# Minibinder substitutions against N-(5'-phosphoribosyl)anthranilate isomerase

A lone histidine is the only aromatic residue at this site on N-(5'-phosphoribosyl)anthranilate isomerase from Actinomycetes. The surface around it consists mostly of loops, mixing valines with polar and charged side chains.

Target sequence: MTFIKMCGLQDEATVDLAVELGVDAVGFVLVKSPRRISPDRAATLRTRVPAGTLAVGVYVNASLDEIVTTARAANLDHVQVHDLRSADDVRVLHDAGFTVIRAINTGGAEALSEDFGADLLLVDGAVAGAGKTWDWQDRSALPSGRWVLAGGLNPDNVERALATSGAWGVDVSSGIEAERGVKDPGLMRAFAQAVRRNAPE

The starting design, a helical minibinder of 72 residues: GVSEADANAVRNVLDFFADDAADEGVPPEVLDEFLDFYKKEGDASKTVRENLEAFAKQYPDDEAEIFLKALQ

Folding the sequences together gives this model.
Amino acid sequence: MTFIKMCGLQDEATVDLAVELGVDAVGFVLVKSPRRISPDRAATLRTRVPAGTLAVGVYVNASLDEIVTTARAANLDHVQVHDLRSADDVRVLHDAGFTVIRAINTGGAEALSEDFGADLLLVDGAVAGAGKTWDWQDRSALPSGRWVLAGGLNPDNVERALATSGAWGVDVSSGIEAERGVKDPGLMRAFAQAVRRNAPE
Amino acid sequence: GVSEADANAVRNVLDFFADDAADEGVPPEVLDEFLDFYKKEGDASKTVRENLEAFAKQYPDDEAEIFLKALQ
């Protein structure tokens, strides 16, 4: 079964729908973004997420102290961080009691298999300077283990992205939105359905 | 100077906002120009916005202003 994460959820209706669809993880953006919610709001939404579904705080451009403080206020134990600098950063978050998802971008010089000791690697496929989905067929730079494909995914491209990349899971945010920061229930259903049409027995 | 790890982290910050920035008209090559500036002249003790402002002083206002707008 392909791991599915739906990210940038902001209200009860979309969290409940993601849970109804049986996604493996939901993401709450706790830093500046059109999709941002407060730690208190995330804590409330967290109560609607059942055991067995991950509730993930998403961070970029935040200090480690800010991550720990706000994730605790949101009652989260999983954090996804886009700008980790070293294994020391991951150790700080682990020592604070968090499971760490490292998000890394394909456009840099950094090896995409470099996880800094994080618990899960998420690879954002946006190609720097191109403004379009990255070439999922070039596997020479992709991780060989469990990893989550992100960046530009939607109901129309996710089946091909899975088939060509070999990713263990997928993450979607804007591809299930009617407009920036506003989730579309029809796209959420279509995305989950598209991922499952390609699932092997 | 900044380390390669600091430069990669800044790139990831900018890429996080890149889809939103594209709607505001930020040319893709400006990201690469800023990152090259940051590697050579950046200050890791300052925010991404503060470094982008320093970059903007060296380049035509149009390019840097578009990028500053995308980051707010």

All structures and changes in binding described here are computed predictions, not measurements. Each trial makes a substitution in the best design so far, initially the starting design.

## Trial 1: p.Arg11Leu

Leucine replaces Arg11 in binder helix 1. The arginine's contacts are unknown because the starting design cannot be placed reliably on the target. In terms of predicted binding, this is a step backward. The variant cannot be placed either, so contacts do not explain the loss.

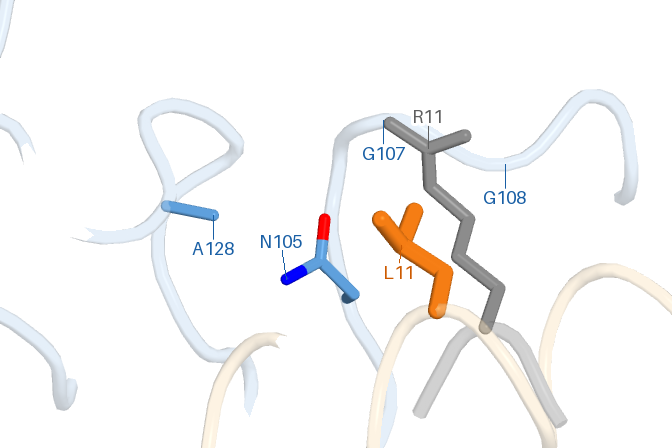
Close-up of p.Arg11Leu, with the old side chain gray, the new one orange, and target Asn105, Gly107, Gly108 and Ala128 blue. Dashes in these pictures mark polar contacts in a single prediction; the description keeps to bonds found in a majority of the models.

## Trial 2: p.Val48Ile

Val48 in binder helix 3, with no assignable partner, becomes isoleucine. Predicted binding stays put, and valine is retained. The pose remains uncertain; these similar branched, hydrophobic side chains may simply be interchangeable here.

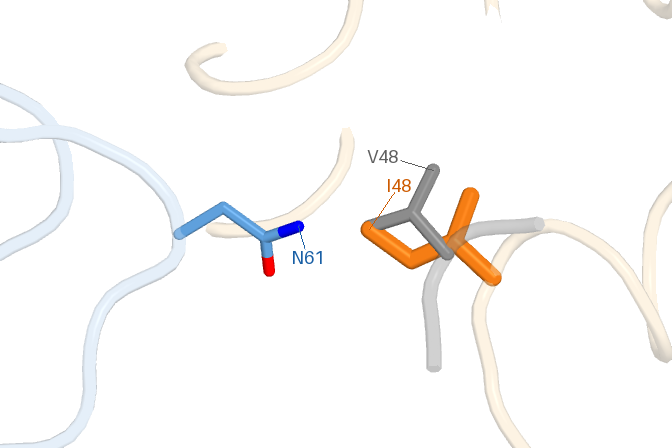
Close-up of p.Val48Ile with target Asn61.

## Trial 3: p.Pro28Ser

Serine replaces Pro28 in binder helix 2, whose contacts are undefined. The predicted direction for binding is downward, so proline stays. Serine allows the backbone more freedom, but without a dependable pose the cause remains open.

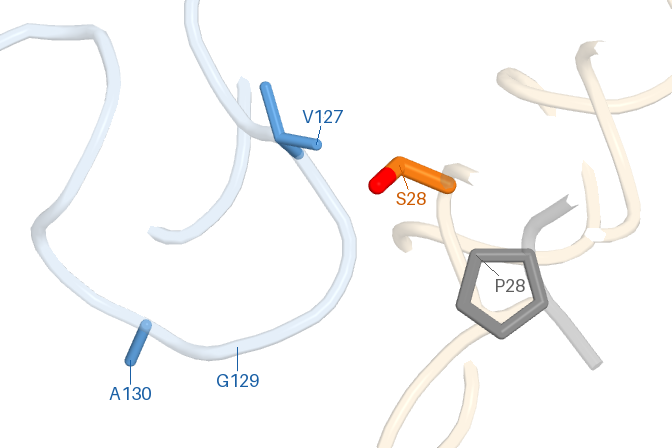
Close-up of p.Pro28Ser with target Val127, Gly129 and Ala130.

## Trial 4: p.Ala9Asp

Ala9 in binder helix 1, also without known contacts, becomes aspartate. For modelled binding, this is a step back from the best design so far. Placement stays unresolved, though the added bulk or charge may be unwelcome.

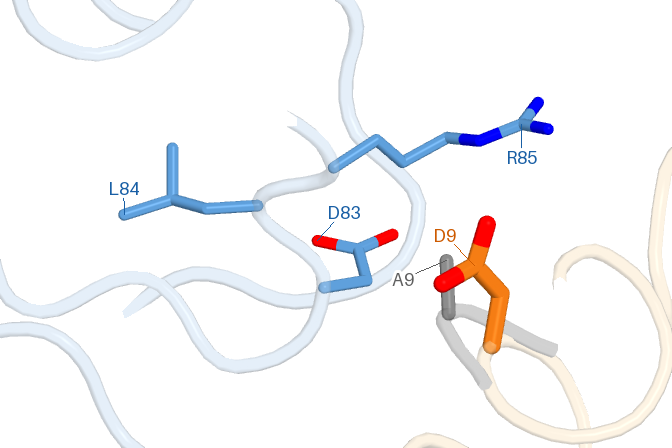
Close-up of p.Ala9Asp with target Asp83, Leu84 and Arg85.

## Trial 5: p.Asp6Gly

Glycine replaces Asp6, early in binder helix 1 and with no established partner. Computed binding goes down. No trustworthy pose emerges, but glycine removes a charge and tends to loosen helices, and either effect could contribute.

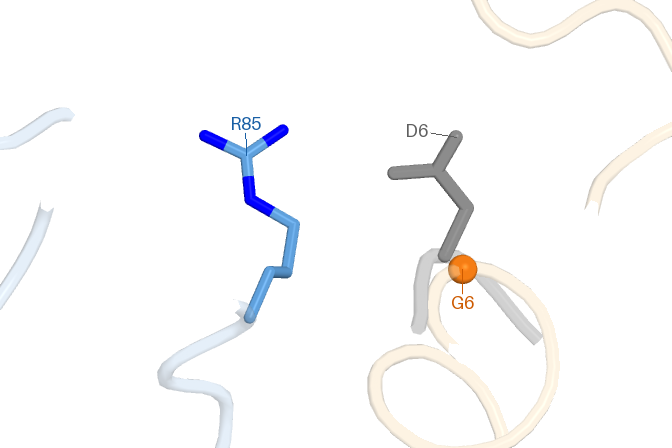
Close-up of p.Asp6Gly with target Arg85.

## Trial 6: p.Asn8Tyr

Asn8 in binder helix 1, whose target neighbors are uncertain, becomes tyrosine. The binding prediction points downward. The large ring may be hard to accommodate, although there is no reliable complex in which to check this.

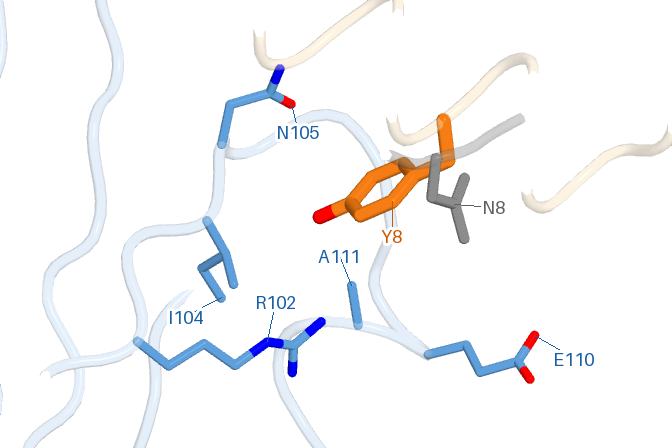
Close-up of p.Asn8Tyr with target Arg102, Ile104, Asn105, Glu110 and Ala111.

## Trial 7: p.Asn8Ser

The same binder asparagine, still without defined contacts, becomes serine. In terms of predicted binding, this is neither a gain nor a loss, and asparagine stays. The pose is unsettled, but a small, neutral, polar side chain appears acceptable.

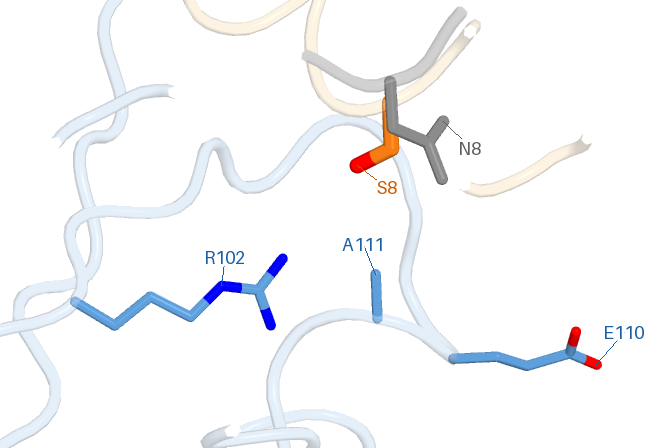
Close-up of p.Asn8Ser with target Arg102, Glu110 and Ala111.

## Trial 8: p.Asn8Asp

Aspartate replaces binder Asn8, its partners still unknown. Modelled binding drops, again with no clear placement. Since aspartate is about the size of asparagine, charge is the likelier cause; together, the variants suggest that position 8 prefers something compact and uncharged.

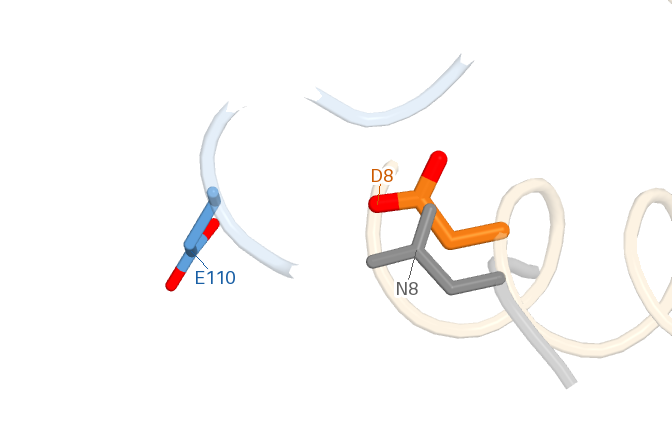
Close-up of p.Asn8Asp with target Glu110.

## Trial 9: p.Glu4Tyr

Glu4, near the start of binder helix 1 and without assigned contacts, becomes tyrosine. The expected direction for binding is downward. An acid gives way to an aromatic ring, but the uncertain pose offers no explanation for the cost.

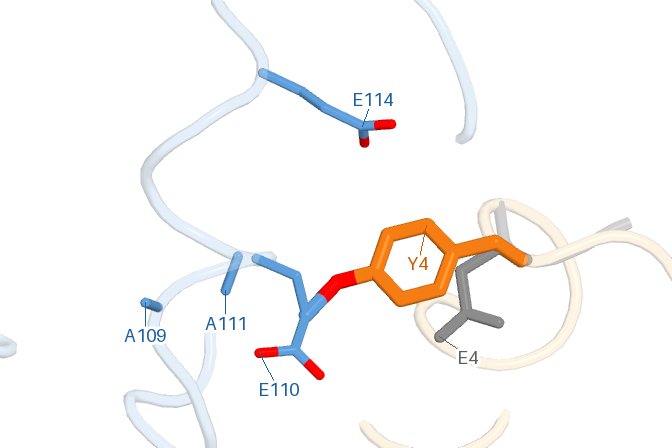
Close-up of p.Glu4Tyr with target Ala109, Glu110, Ala111 and Glu114.

## Trial 10: p.Arg11Pro

Proline replaces Arg11 in binder helix 1, where contacts remain undefined. For predicted binding, this is a setback, and placement is still doubtful. Proline probably disturbs the helix, although the loss with leucine suggests that arginine itself also contributes something.

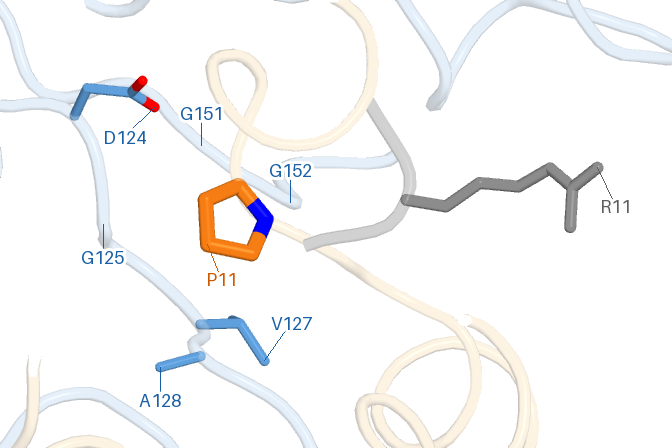
Close-up of p.Arg11Pro, with the old binder laid onto the new pose, showing target Asp124, Gly125, Val127, Ala128, Gly151 and Gly152.

## Trial 11: p.Phe16Thr

Phe16 in binder helix 1, with no known partners in the starting design, becomes threonine. Computed binding falls, so the starting design remains the best design so far. The variant has no settled pose; lost hydrophobic surface or threonine's weaker helix preference could be responsible.

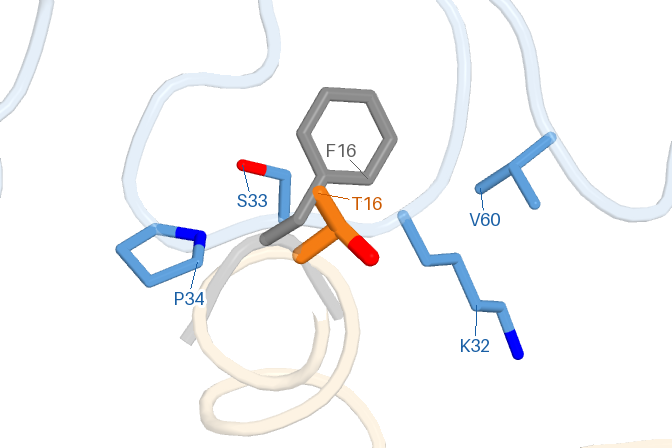
Close-up of p.Phe16Thr, with the old binder laid onto the new pose, showing target Lys32, Ser33, Pro34 and Val60.

## Trial 12: p.Phe17Tyr

Phe17 in binder helix 1, likewise without known partners, becomes tyrosine. The predicted direction for binding is steeply upward, and the substitution is carried forward.

The binder now has a defined pose. Its Tyr17 rests against target Lys32 and Val60 and forms a hydrogen bond to the Lys32 backbone. Tyrosine differs from phenylalanine only by a hydroxyl, so that group probably anchors the ring to this loop while preserving its hydrophobic packing.

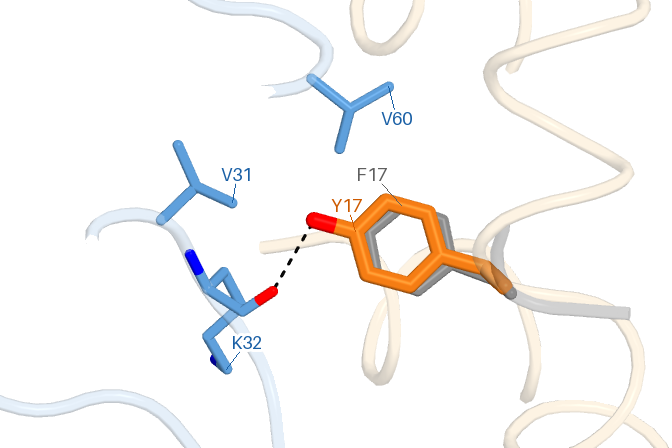
Close-up of p.Phe17Tyr with target Val31, Lys32 and Val60.

## Trial 13: p.Asp23Glu

Glutamate replaces Asp23 in binder helix 1, which lies against target Arg180 and forms a salt bridge with it. In modelled binding, this is neither a gain nor a loss, so aspartate stays. Glu23 keeps both interactions, suggesting that the flexible arginine can meet an acid of either length.

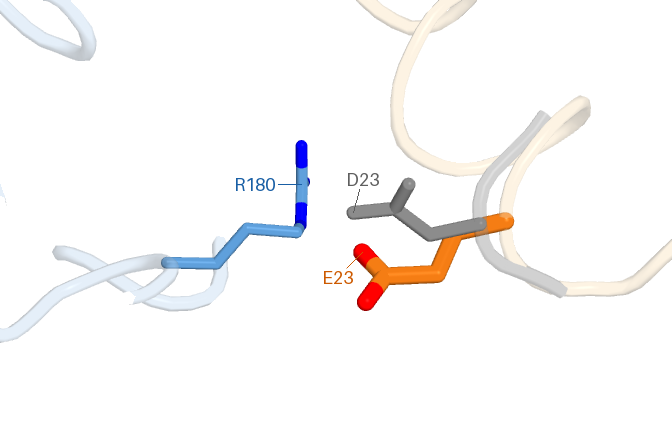
Close-up of p.Asp23Glu with target Arg180.

## Trial 14: p.Phe16Leu

Leucine replaces binder Phe16, which now nestles against Val58 on a target strand and Val60 and His82 in target loops. Predicted binding goes down sharply, and phenylalanine is retained.

The variant can no longer be placed reliably. Leucine is hydrophobic but smaller and not flat. With threonine also unfavorable, this patch seems to need the reach and broad face of an aromatic ring.

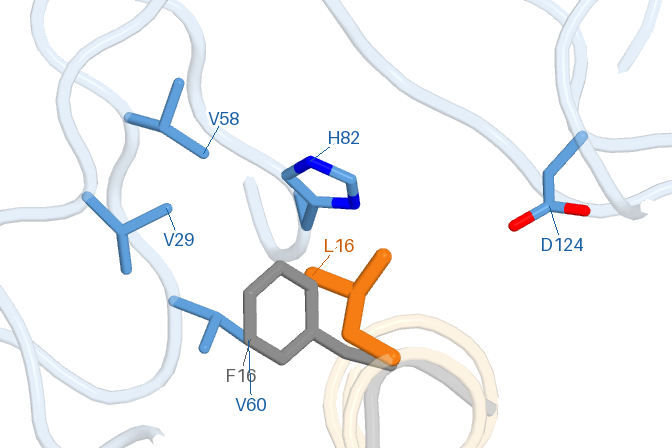
Close-up of p.Phe16Leu, with the variant laid onto the earlier design's pose, showing target Val29, Val58, Val60, His82 and Asp124.

## Trial 15: p.Ala70Leu

Ala70 in binder helix 4, which only grazes target Lys32, becomes leucine. The binding prediction moves upward, and the substitution joins p.Phe17Tyr in the best design so far. Leu70 has similarly marginal contact with that lysine, so the interface does not explain the gain. Better packing within the binder is one possibility.

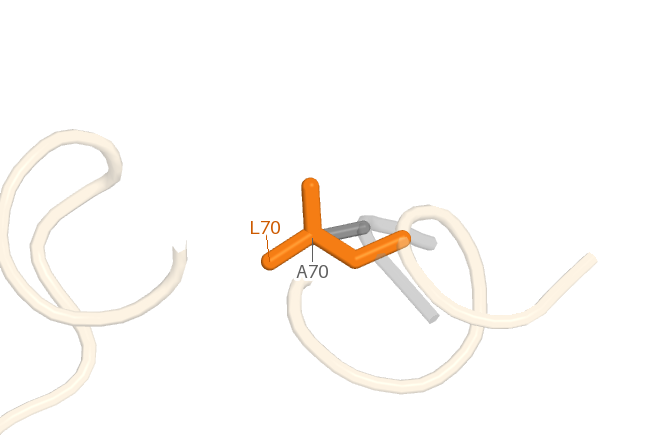
Close-up of p.Ala70Leu, with no target residue near enough to be drawn.

## Trial 16: p.Ala9Asn

Asparagine replaces Ala9 in binder helix 1, which now sits against target Asp83 and Arg85. In terms of predicted binding, this is a large step backward, and alanine stays.

Asn9 merely brushes those residues, and binder Asn12 loses its hydrogen bond to the backbone of target His82. A new salt bridge between binder Asp20 and target Arg35 does not compensate. Since aspartate is also unfavorable at position 9, the likely problem is a larger, polar side chain that keeps the helix from seating closely on this loop.

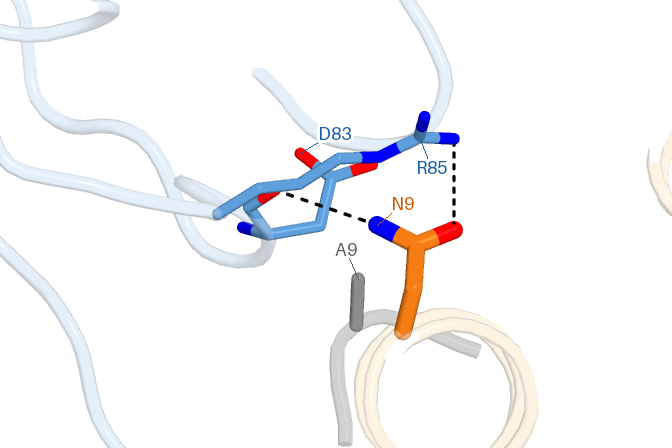
Close-up of p.Ala9Asn with target Asp83 and Arg85.

## Trial 17: p.Arg49Glu

Arg49 in binder helix 3, which has no consistent contact with the target, becomes glutamate. Computed binding goes up, and the substitution is carried forward. Glu49 forms a hydrogen bond with target Asn61. A carboxylate is a good acceptor for an amide donor, which plausibly explains the gain, though the charge reversal could also matter.

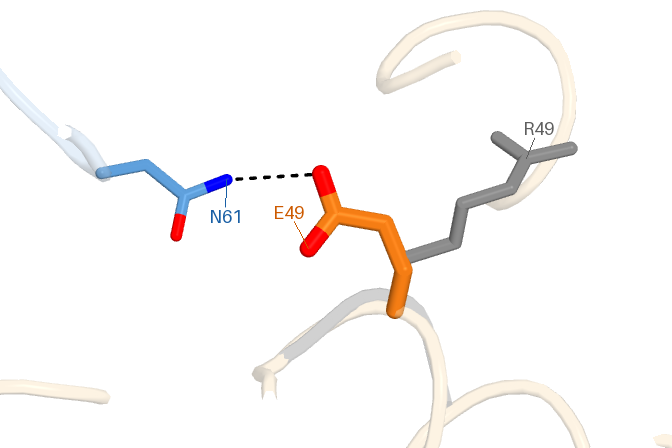
Close-up of p.Arg49Glu with target Asn61.

## Trial 18: p.Pro28Ser

Serine again replaces Pro28 in binder helix 2, which makes no lasting target contact in the current pose. The binding prediction moves in neither direction, and proline is retained. Ser28 does not engage the target either. Its earlier cost in the starting design suggests a dependence on the rest of the sequence that contacts do not explain.

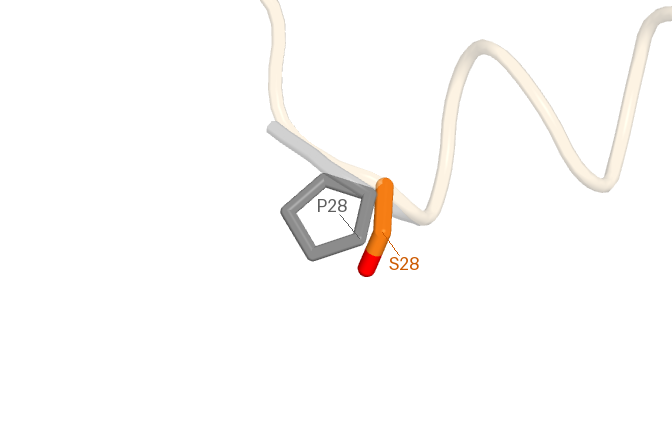
Close-up of p.Pro28Ser, with no target residue near enough to be drawn.

## The design with p.Phe17Tyr/p.Arg49Glu/p.Ala70Leu

The best design overall carries p.Phe17Tyr/p.Arg49Glu/p.Ala70Leu. It is predicted to bind far better than the starting design, with a confidently modelled interface.

Final sequence: GVSEADANAVRNVLDFYADDAADEGVPPEVLDEFLDFYKKEGDASKTVEENLEAFAKQYPDDEAEIFLKLLQ

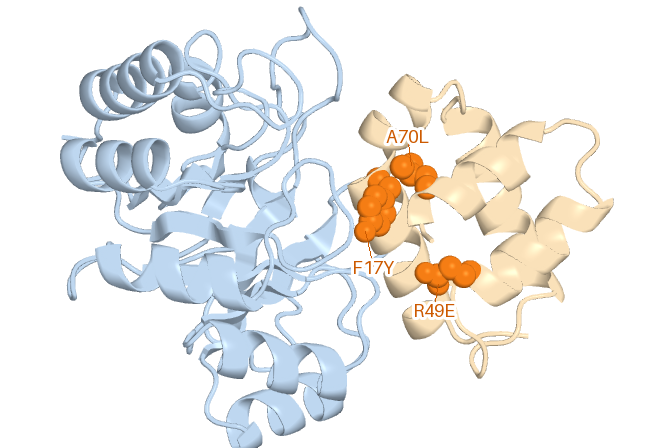
The whole final complex, with the target pale blue, the binder pale orange, and the side chains of p.Phe17Tyr/p.Arg49Glu/p.Ala70Leu as orange spheres.

## What this target wants from a binder

The predictions favor an interface carried by binder helix 1 and centered on an aromatic pair: phenylalanine at position 16 against target Val60 and His82, and tyrosine at 17, hydrogen-bonded to the backbone of target Lys32. They also favor a small alanine at 9, against target Asp83 and Arg85, which appears to let binder Asn12 reach the backbone of target His82. Binder Val13 adds packing against target Val60, Asn61 and Asp83.

Acids flank this center in the model. Binder Asp6 pairs with target Arg85, while binder Asp20, Asp23 and Glu24 pair with target Arg180; either acid serves at 23. Binder Asn8, Arg11 and Asp15 lie against target Glu110, Gly108 and Asn105, respectively. In helix 3, the predictions favor glutamate at 49, which joins binder Val48 in contacting target Asn61. Leucine is favored at binder position 70 despite minimal contact.

The predictions argue against replacing the binder's ring at 16 with a smaller side chain, putting larger polar residues at 9, or adding bulk or negative charge at 8. They also disfavor tyrosine at 4, glycine at 6, and leucine or proline at 11. The preferences at 4, 6, 8 and 11 come from designs without a reliable pose, so their structural basis is less certain.